# Reading nanobody mutations against a Bacillaceae HPr domain-containing protein

The target is an HPr domain-containing protein from Bacillaceae, and the starting design is a nanobody (VHH).

Target sequence: MVLKTIQLNRKSGLDSRAINQLVQVTSQFESDIYLTYNGHKVNCKSIMGVLSLAIPNNAEISLEASGSDDREALKQLIETIETLN

Starting design: QVQLVESGGGLVQAGGSLRLSCAASGSISGIRVMGWYRQAPGKERELVAAIILASGTGYYADSVKGRFTISRDNAKNTVYLQMNSLKPEDTAVYYCAAADILRNRAYWGQGTQVTVSS

Computed backbone of the complex, before any changes:
Amino acid sequence: MVLKTIQLNRKSGLDSRAINQLVQVTSQFESDIYLTYNGHKVNCKSIMGVLSLAIPNNAEISLEASGSDDREALKQLIETIETLN
Amino acid sequence: QVQLVESGGGLVQAGGSLRLSCAASGSISGIRVMGWYRQAPGKERELVAAIILASGTGYYADSVKGRFTISRDNAKNTVYLQMNSLKPEDTAVYYCAAADILRNRAYWGQGTQVTVSS
């Protein structure tokens, strides 16, 4: 299991387009992947789950991965989030 | 306990329209997003559209953008899917789904059949 907390910037908020890309990336991995914001944890492979968090710009979020490919999954997720703006 | 009841499916010719409804009842205080999945025979269930109940902001799969519109009536705890310009490939069982952020789980309806004939 690996855990990383990241700070989103003003331009990298998770709108519906960004969430779709994030979920597509997470779906490539076998690991269980969770996103936590404001005390609520959701399955990062679920578009409806991530949408339900209503994550604003400049939010602090936590990503957690657990499984055989968890380190690579988290690395790819962080890179994806950083490239979304 | 949350129950989701779909209605409005049926048979329609290509190019036609249908409107699906999904009413939520029970312990719904944790439900923040509702939406629709569909599953055609031999295919995996896919998310079609979702709506954030508080803001009315919608998400749409690329295959339905511009043709389908999701909306909600919070007084009735109901979401609607307006399906226009229907194509035979839209034929599927449509399932209402709800995301409960307090319990970190999803709830599902029983499904309603939509059949689009060419």

Numbering runs sequentially along each chain, without an antibody scheme. Every verdict on binding comes from a predicted interface, so structures and outcomes alike are computed rather than measured.

The binder sits over a helical patch of the target. Its Val33, Tyr37, Leu47, Ala97 and Ala99 surround target Met48, and its Arg32 rests on target Ser52. In CDR2, binder Tyr59 lies against target Ile47 and Leu51 and hydrogen-bonds to Asn20. In CDR3, binder Ile101 meets target His40 and Leu53, while binder Asn104 hydrogen-bonds to the backbone of target Lys41.

Each mutant is built from and compared with the current lead, initially the starting design.

## A50S and A98S

Q: What do A50S in CDR2 and A98S in CDR3 do?

A: Predicted binding is greatly reduced. Both binder alanines graze target Met48, and Ala50 also brushes Leu51. The mutant has no reliable pose, but hydroxyls may be poorly accommodated beside these nonpolar side chains.

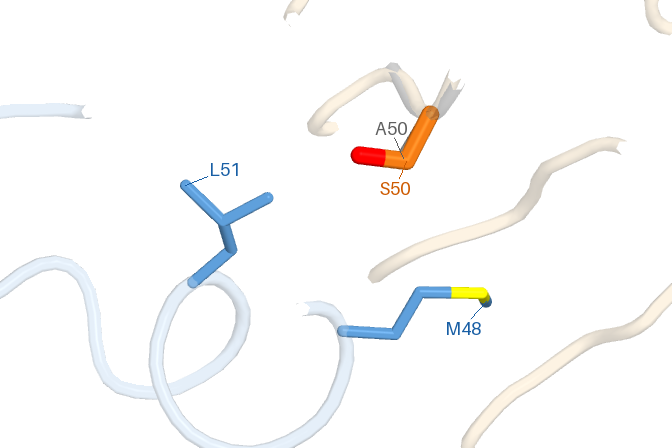
A50S overlaid on the earlier pose near target Met48 and Leu51, with the old side chain gray, the new one orange and target residues blue. These views use one predicted model apiece and draw its polar contacts as dashes; some don't hold up in repeat predictions, and the text doesn't count them.

## R32E and A99M

Q: How does R32E in CDR1 fare with A99M in CDR3?

A: The mutant is predicted to bind more weakly. In the lead, binder Arg32 rests on target Ser52 and binder Ala99 on target Met48. One mutation reverses a charge and the other adds bulk, but without a dependable pose neither can be singled out.

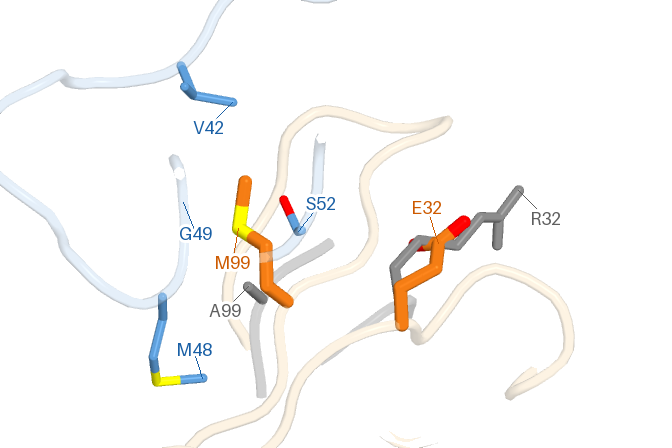
A99M and R32E with target Val42, Met48, Gly49 and Ser52.

## I52V and Y59S

Q: What follows from I52V and Y59S, both in CDR2?

A: Predicted binding falls sharply. Binder Ile52 only skims target Leu51, whereas binder Tyr59 covers Ile47 and Leu51 and bonds to Asn20. Losing the ring is the likelier cause, though the mutant's placement is uncertain.

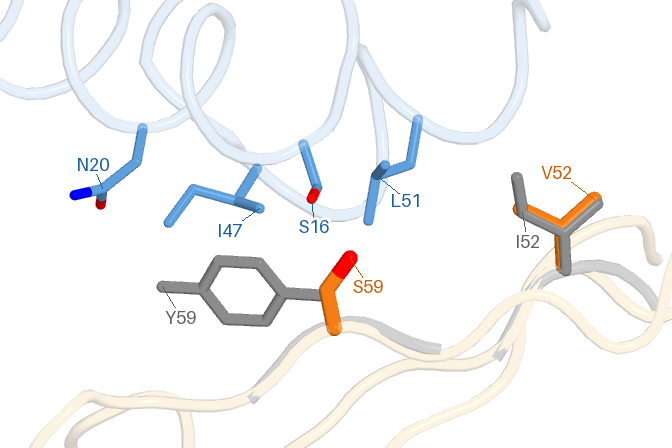
Y59S and I52V overlaid on the earlier pose near target Ser16, Asn20, Ile47 and Leu51.

## A99H and N104D

Q: What happens with A99H and N104D in CDR3?

A: Predicted binding is improved, and this mutant becomes the current lead. Binder His99 keeps alanine's contact with target Met48, extends over Gly49 and Ser52, and hydrogen-bonds to Ser52. Binder Asp104 trades asparagine's bond to the target Lys41 backbone for one to the Asn43 backbone, and leans on Val42. Binder Ile101 now reaches target Ser52 too.

Histidine offers both a flat surface and a polar edge, while aspartate readily accepts a bond from a backbone NH. Either could account for the gain.

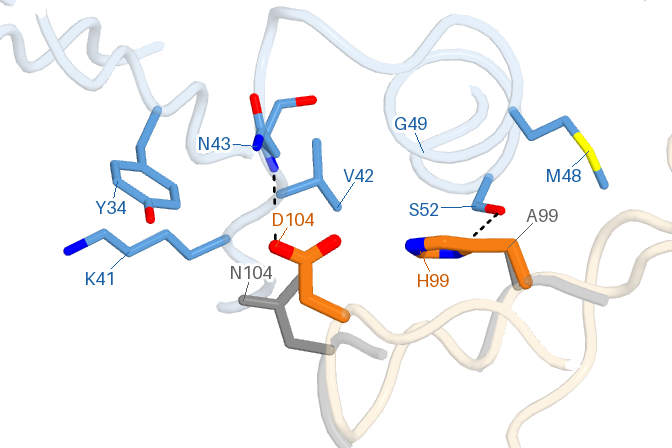
A99H and N104D with target Lys41, Val42, Asn43, Met48, Gly49 and Ser52.

## R32Y and A97P

Q: What is the effect of R32Y with A97P in CDR3?

A: Much weaker binding is predicted. Binder Arg32 and Ala97 contact target Ser52 and Met48 respectively, and their replacements cannot be placed with confidence. Proline may distort the base of CDR3, or tyrosine may fit poorly where flexible arginine lies.

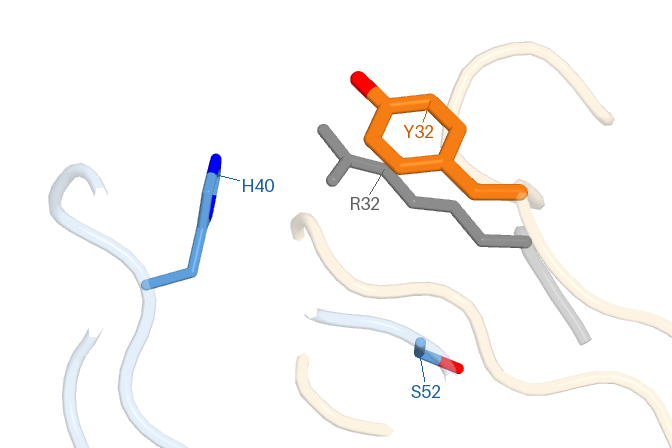
R32Y with target His40 and Ser52.

## R32Q and I101H

Q: How does R32Q combine with I101H in CDR3?

A: Predicted binding drops steeply. Binder Gln32 still rests on target Ser52, and binder His101 keeps target His40 and Ser52 but loses Leu53. So small a contact change hardly explains the drop; losing arginine's charge or making position 101 polar may contribute.

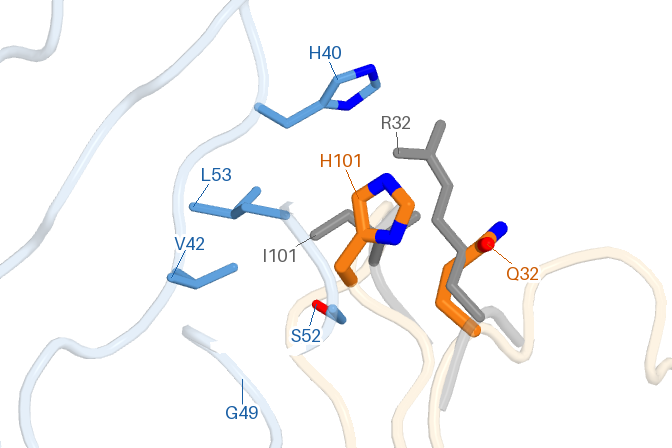
I101H and R32Q with target His40, Ser52 and Leu53.

## I101L and D104T

Q: What comes of I101L and D104T?

A: Predicted binding is reduced. Binder Leu101 retains target His40 and Ser52 but not Leu53. Binder Thr104 merely brushes target Lys41, giving up aspartate's Val42 contact and Asn43 backbone bond. That lost attachment to the strand is a plausible cause.

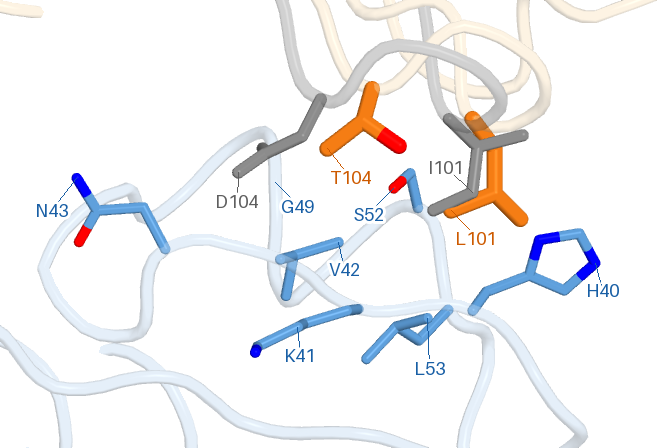
I101L and D104T with target His40, Lys41, Val42, Asn43, Ser52 and Leu53.

## R32S and Y59D

Q: Where do R32S and Y59D leave the design?

A: It is predicted to bind far more weakly, and no trustworthy pose emerges. The mutations remove binder Arg32 from target Ser52, and binder Tyr59 from target Ser16, Asn20, Ile47 and Leu51. Short, charged aspartate seems a poor cover for that partly hydrophobic surface.

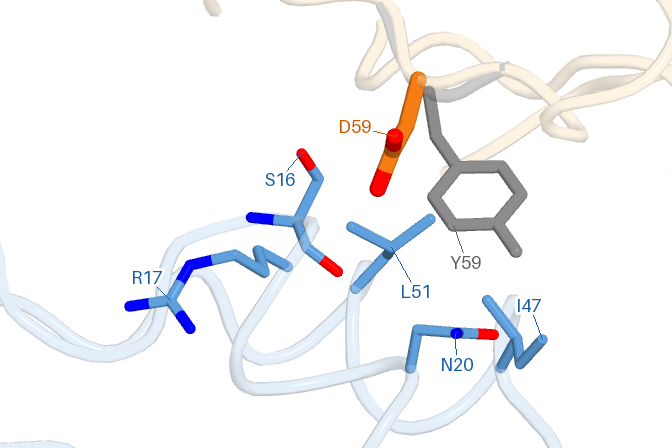
Y59D overlaid on the earlier pose near target Ser16, Asn20, Ile47 and Leu51.

## I101N and L102Q

Q: What do I101N and L102Q do in CDR3?

A: Weaker binding is predicted. Binder Asn101 hydrogen-bonds to the side chain and backbone of target Ser52 but leaves His40 and Leu53. Binder Gln102 loses leucine's light touch on target His40, and binder His99 no longer presses on target Ser52. The new bonds apparently fail to repay the lost packing.

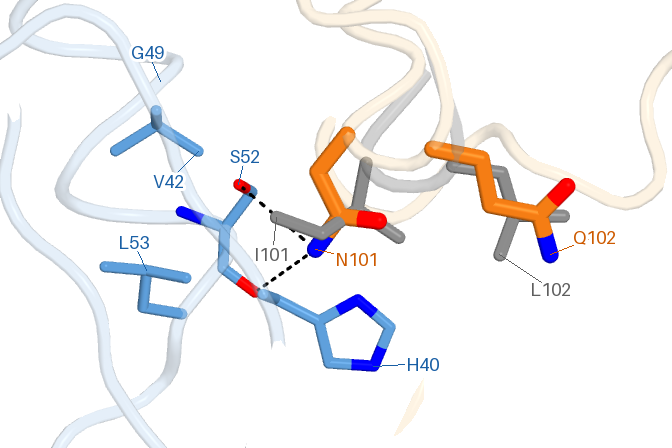
I101N and L102Q with target His40, Ser52 and Leu53.

## G35V and Y59H

Q: How does G35V in CDR1 fare with Y59H?

A: Predicted binding is greatly reduced, and the pose is unresolved. Binder Gly35 lies just against target Met48, where valine may crowd the fit. At binder position 59, histidine is shorter and more polar than tyrosine and may cover target Ile47 and Leu51 less well.

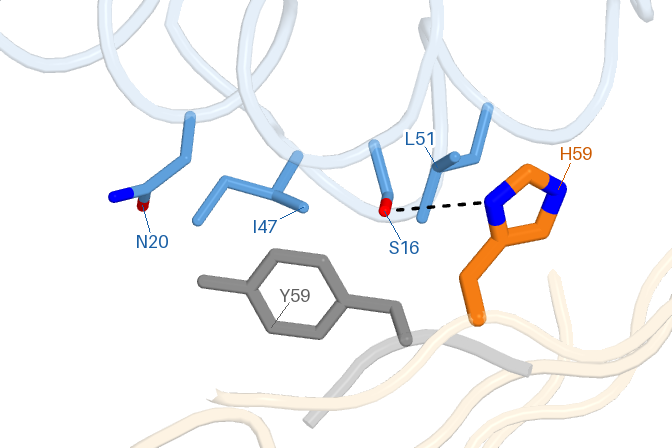
Y59H with target Ser16, Asn20, Ile47 and Leu51.

## Y59S and A97G

Q: What results from Y59S with A97G?

A: The mutant is predicted to bind more weakly. Binder Ser59 keeps only target Ser16, losing Ile47, Leu51 and the Asn20 bond. Binder Gly97 scarcely reaches target Met48, and binder Leu47 loses its hold there too. Both mutations strip away nonpolar contact, which probably explains the decline.

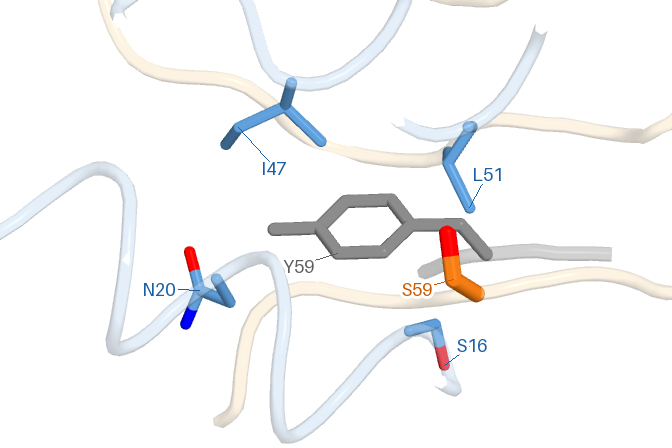
Y59S with target Ser16, Asn20, Ile47 and Leu51.

## I52V and G58P

Q: What happens when I52V accompanies G58P in CDR2?

A: Tighter binding is predicted, making this the current lead. Binder Val52 skims target Leu51 just as isoleucine does. Binder Gly58 has no lasting contact, whereas the backbone of Pro58 hydrogen-bonds to target Ser16. Proline may hold the chain in a suitable shape, though its effect is not isolated.

In this lead, binder Arg32 also bonds to target His40, and binder Tyr59 no longer bonds to target Asn20.

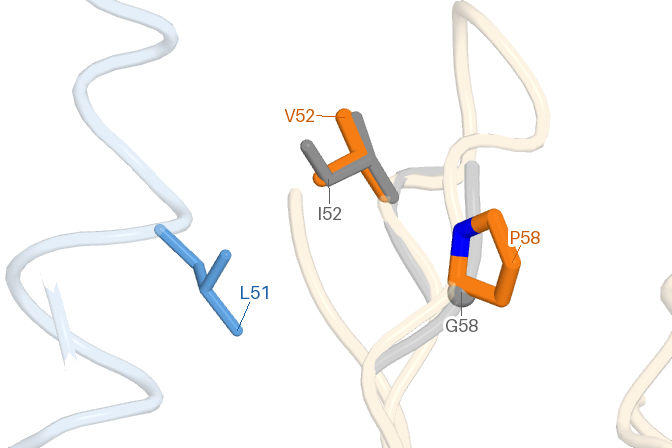
I52V and G58P with target Leu51.

## Y59F and I101V

Q: What is the outcome of Y59F with I101V?

A: Predicted binding is reduced. Binder Phe59 keeps target Ile47 and meets Asn20, but leaves Ser16 and Leu51. Binder Val101 holds target His40 and Ser52 without reaching Leu53, and binder Arg32 loses its bond to target His40. Tyrosine's hydroxyl may help seat the ring, but the pairing leaves that open.

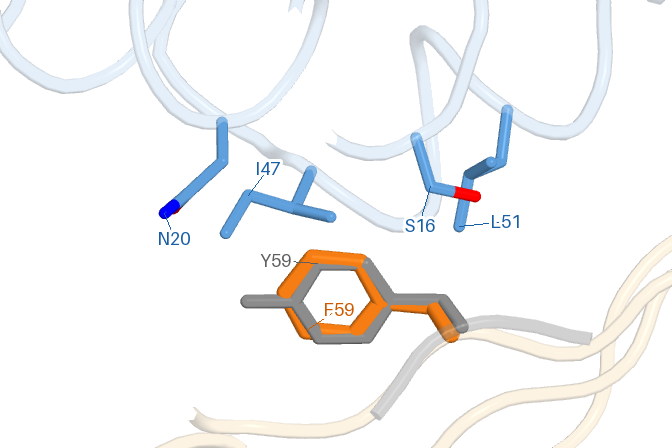
Y59F with target Ser16, Asn20, Ile47 and Leu51.

## G35N and A98G

Q: What do G35N and A98G bring about?

A: Predicted binding falls a long way. Binder Asn35 and Gly98 still graze target Met48, with Asn35 also brushing Leu51, but the pose shifts. Binder Arg32 loses its bond to target His40, while binder Val33 and Leu47 leave target Met48 and Ile47 respectively.

Binder Val52 and Tyr59 pick up target Ala54 and Asp15, and binder Lys65 approaches the like-charged target Arg17. A larger polar residue or a looser CDR3 base may displace the binder.

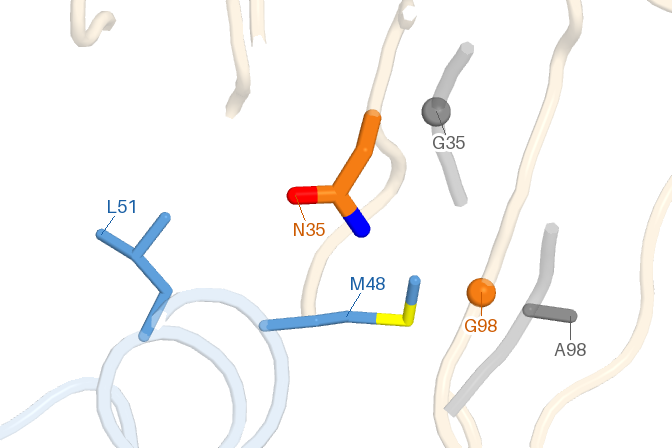
G35N and A98G with target Met48 and Leu51.

## R32K and D104Y

Q: How do R32K and D104Y affect the design?

A: It is predicted to bind much more weakly. Binder Lys32 stays on target Ser52 but lacks arginine's bond to His40. Binder Tyr104 lies on target Lys41, abandoning Val42 and the Asn43 backbone, and binder Tyr59 loses target Ser16 and Leu51. Keeping the charge and adding a ring apparently cannot replace well-placed hydrogen bonds.

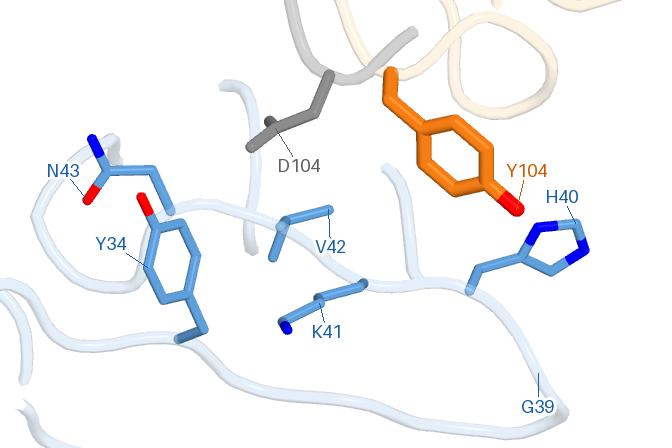
D104Y with target Lys41, Val42 and Asn43.

## A50Q and I101L

Q: What follows from A50Q with I101L?

A: Predicted binding is sharply reduced, with no convincing pose. Binder Ala50 lightly touches target Met48 and Leu51, where glutamine may be too large and polar. Leucine also reshapes binder position 101 beside target His40, Ser52 and Leu53, so the cause remains uncertain.

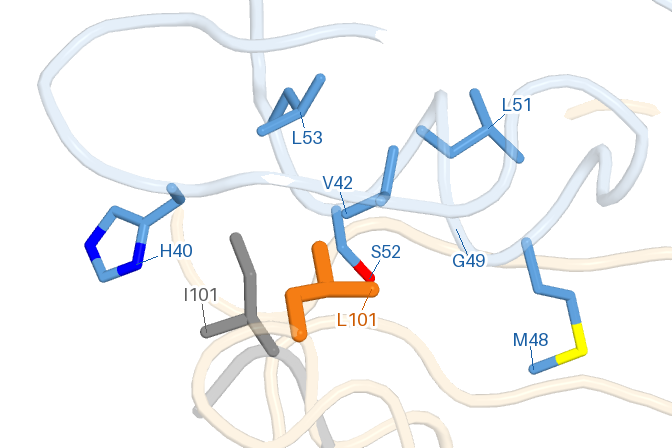
I101L overlaid on the earlier pose near target His40, Ser52 and Leu53.

## P58G and D104N

Q: What do P58G and D104N, which restore starting residues, do?

A: Predicted binding is reduced. Binder Gly58 loses the backbone bond to target Ser16, and binder Asn104 returns from target Val42 and Asn43 to the Lys41 backbone. Binder Arg32 also lets go of target His40, and binder Tyr59 of target Leu51. This supports Pro58, Asp104 or both, without separating them.

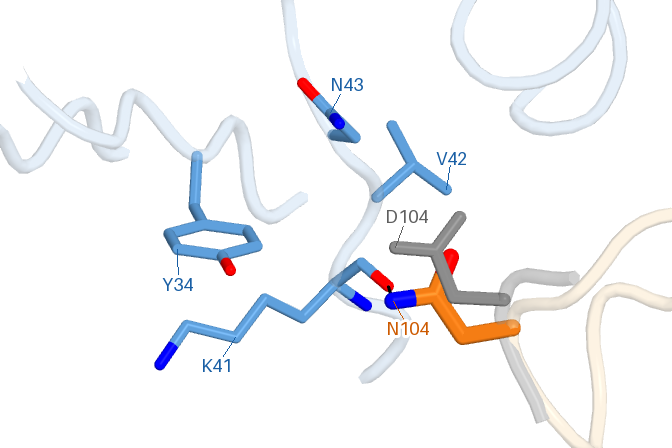
D104N with target Lys41, Val42 and Asn43.

## G30S and I101V

Q: How does G30S in CDR1 fare with I101V?

A: The mutant is predicted to bind more tightly and becomes the current lead. Neither glycine nor serine at binder position 30 keeps contact with the target, and binder Val101 retains target His40 and Ser52 while losing Leu53.

These contacts do not explain the gain. They do suggest that reaching Leu53 is dispensable, and that Y59F is the likelier liability in the earlier Val101 mutant.

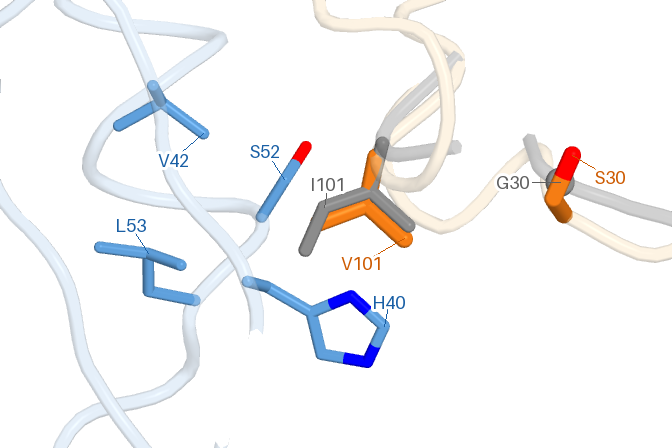
I101V and G30S with target His40, Ser52 and Leu53.

## The resulting design

The overall best design carries G30S, I52V, G58P, A99H, I101V and N104D. It has a confidently modelled interface and is predicted to bind far more tightly than the start.

Final sequence: QVQLVESGGGLVQAGGSLRLSCAASGSISSIRVMGWYRQAPGKERELVAAIVLASGTPYYADSVKGRFTISRDNAKNTVYLQMNSLKPEDTAVYYCAAHDVLRDRAYWGQGTQVTVSS

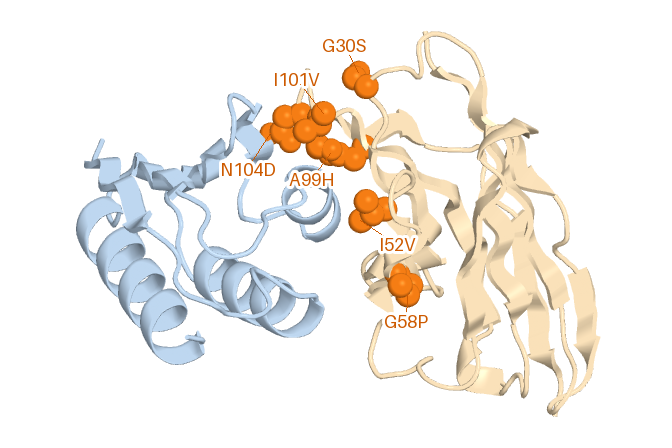
The whole final complex, with the target pale blue, the binder pale orange and side chains that differ from the start as orange spheres.

## What this target wants from a binder

Because the mutations come in pairs, preferences at single positions are inferences. The predictions favor a snug, largely nonpolar pocket around target Ile47, Met48 and Leu51, built from binder Val33, Tyr37, Leu47, Val52, Tyr59 and Ala97. They also favor keeping binder Gly35, Ala50 and Ala98 beside it, and proline at binder position 58 near target Ser16.

Around target His40 and Ser52, they favor arginine's long hydrogen-bonding side chain at binder position 32, a histidine at 99 that both packs against and bonds to Ser52, and nonpolar valine and leucine at 101 and 102. On the target strand, they favor binder Asp104 bonding to the Asn43 backbone.

The changes to avoid, on these predictions, are replacing binder Arg32, Tyr59 or Asp104, making binder positions 101 and 102 polar, and crowding target Met48 from binder positions 35 or 50.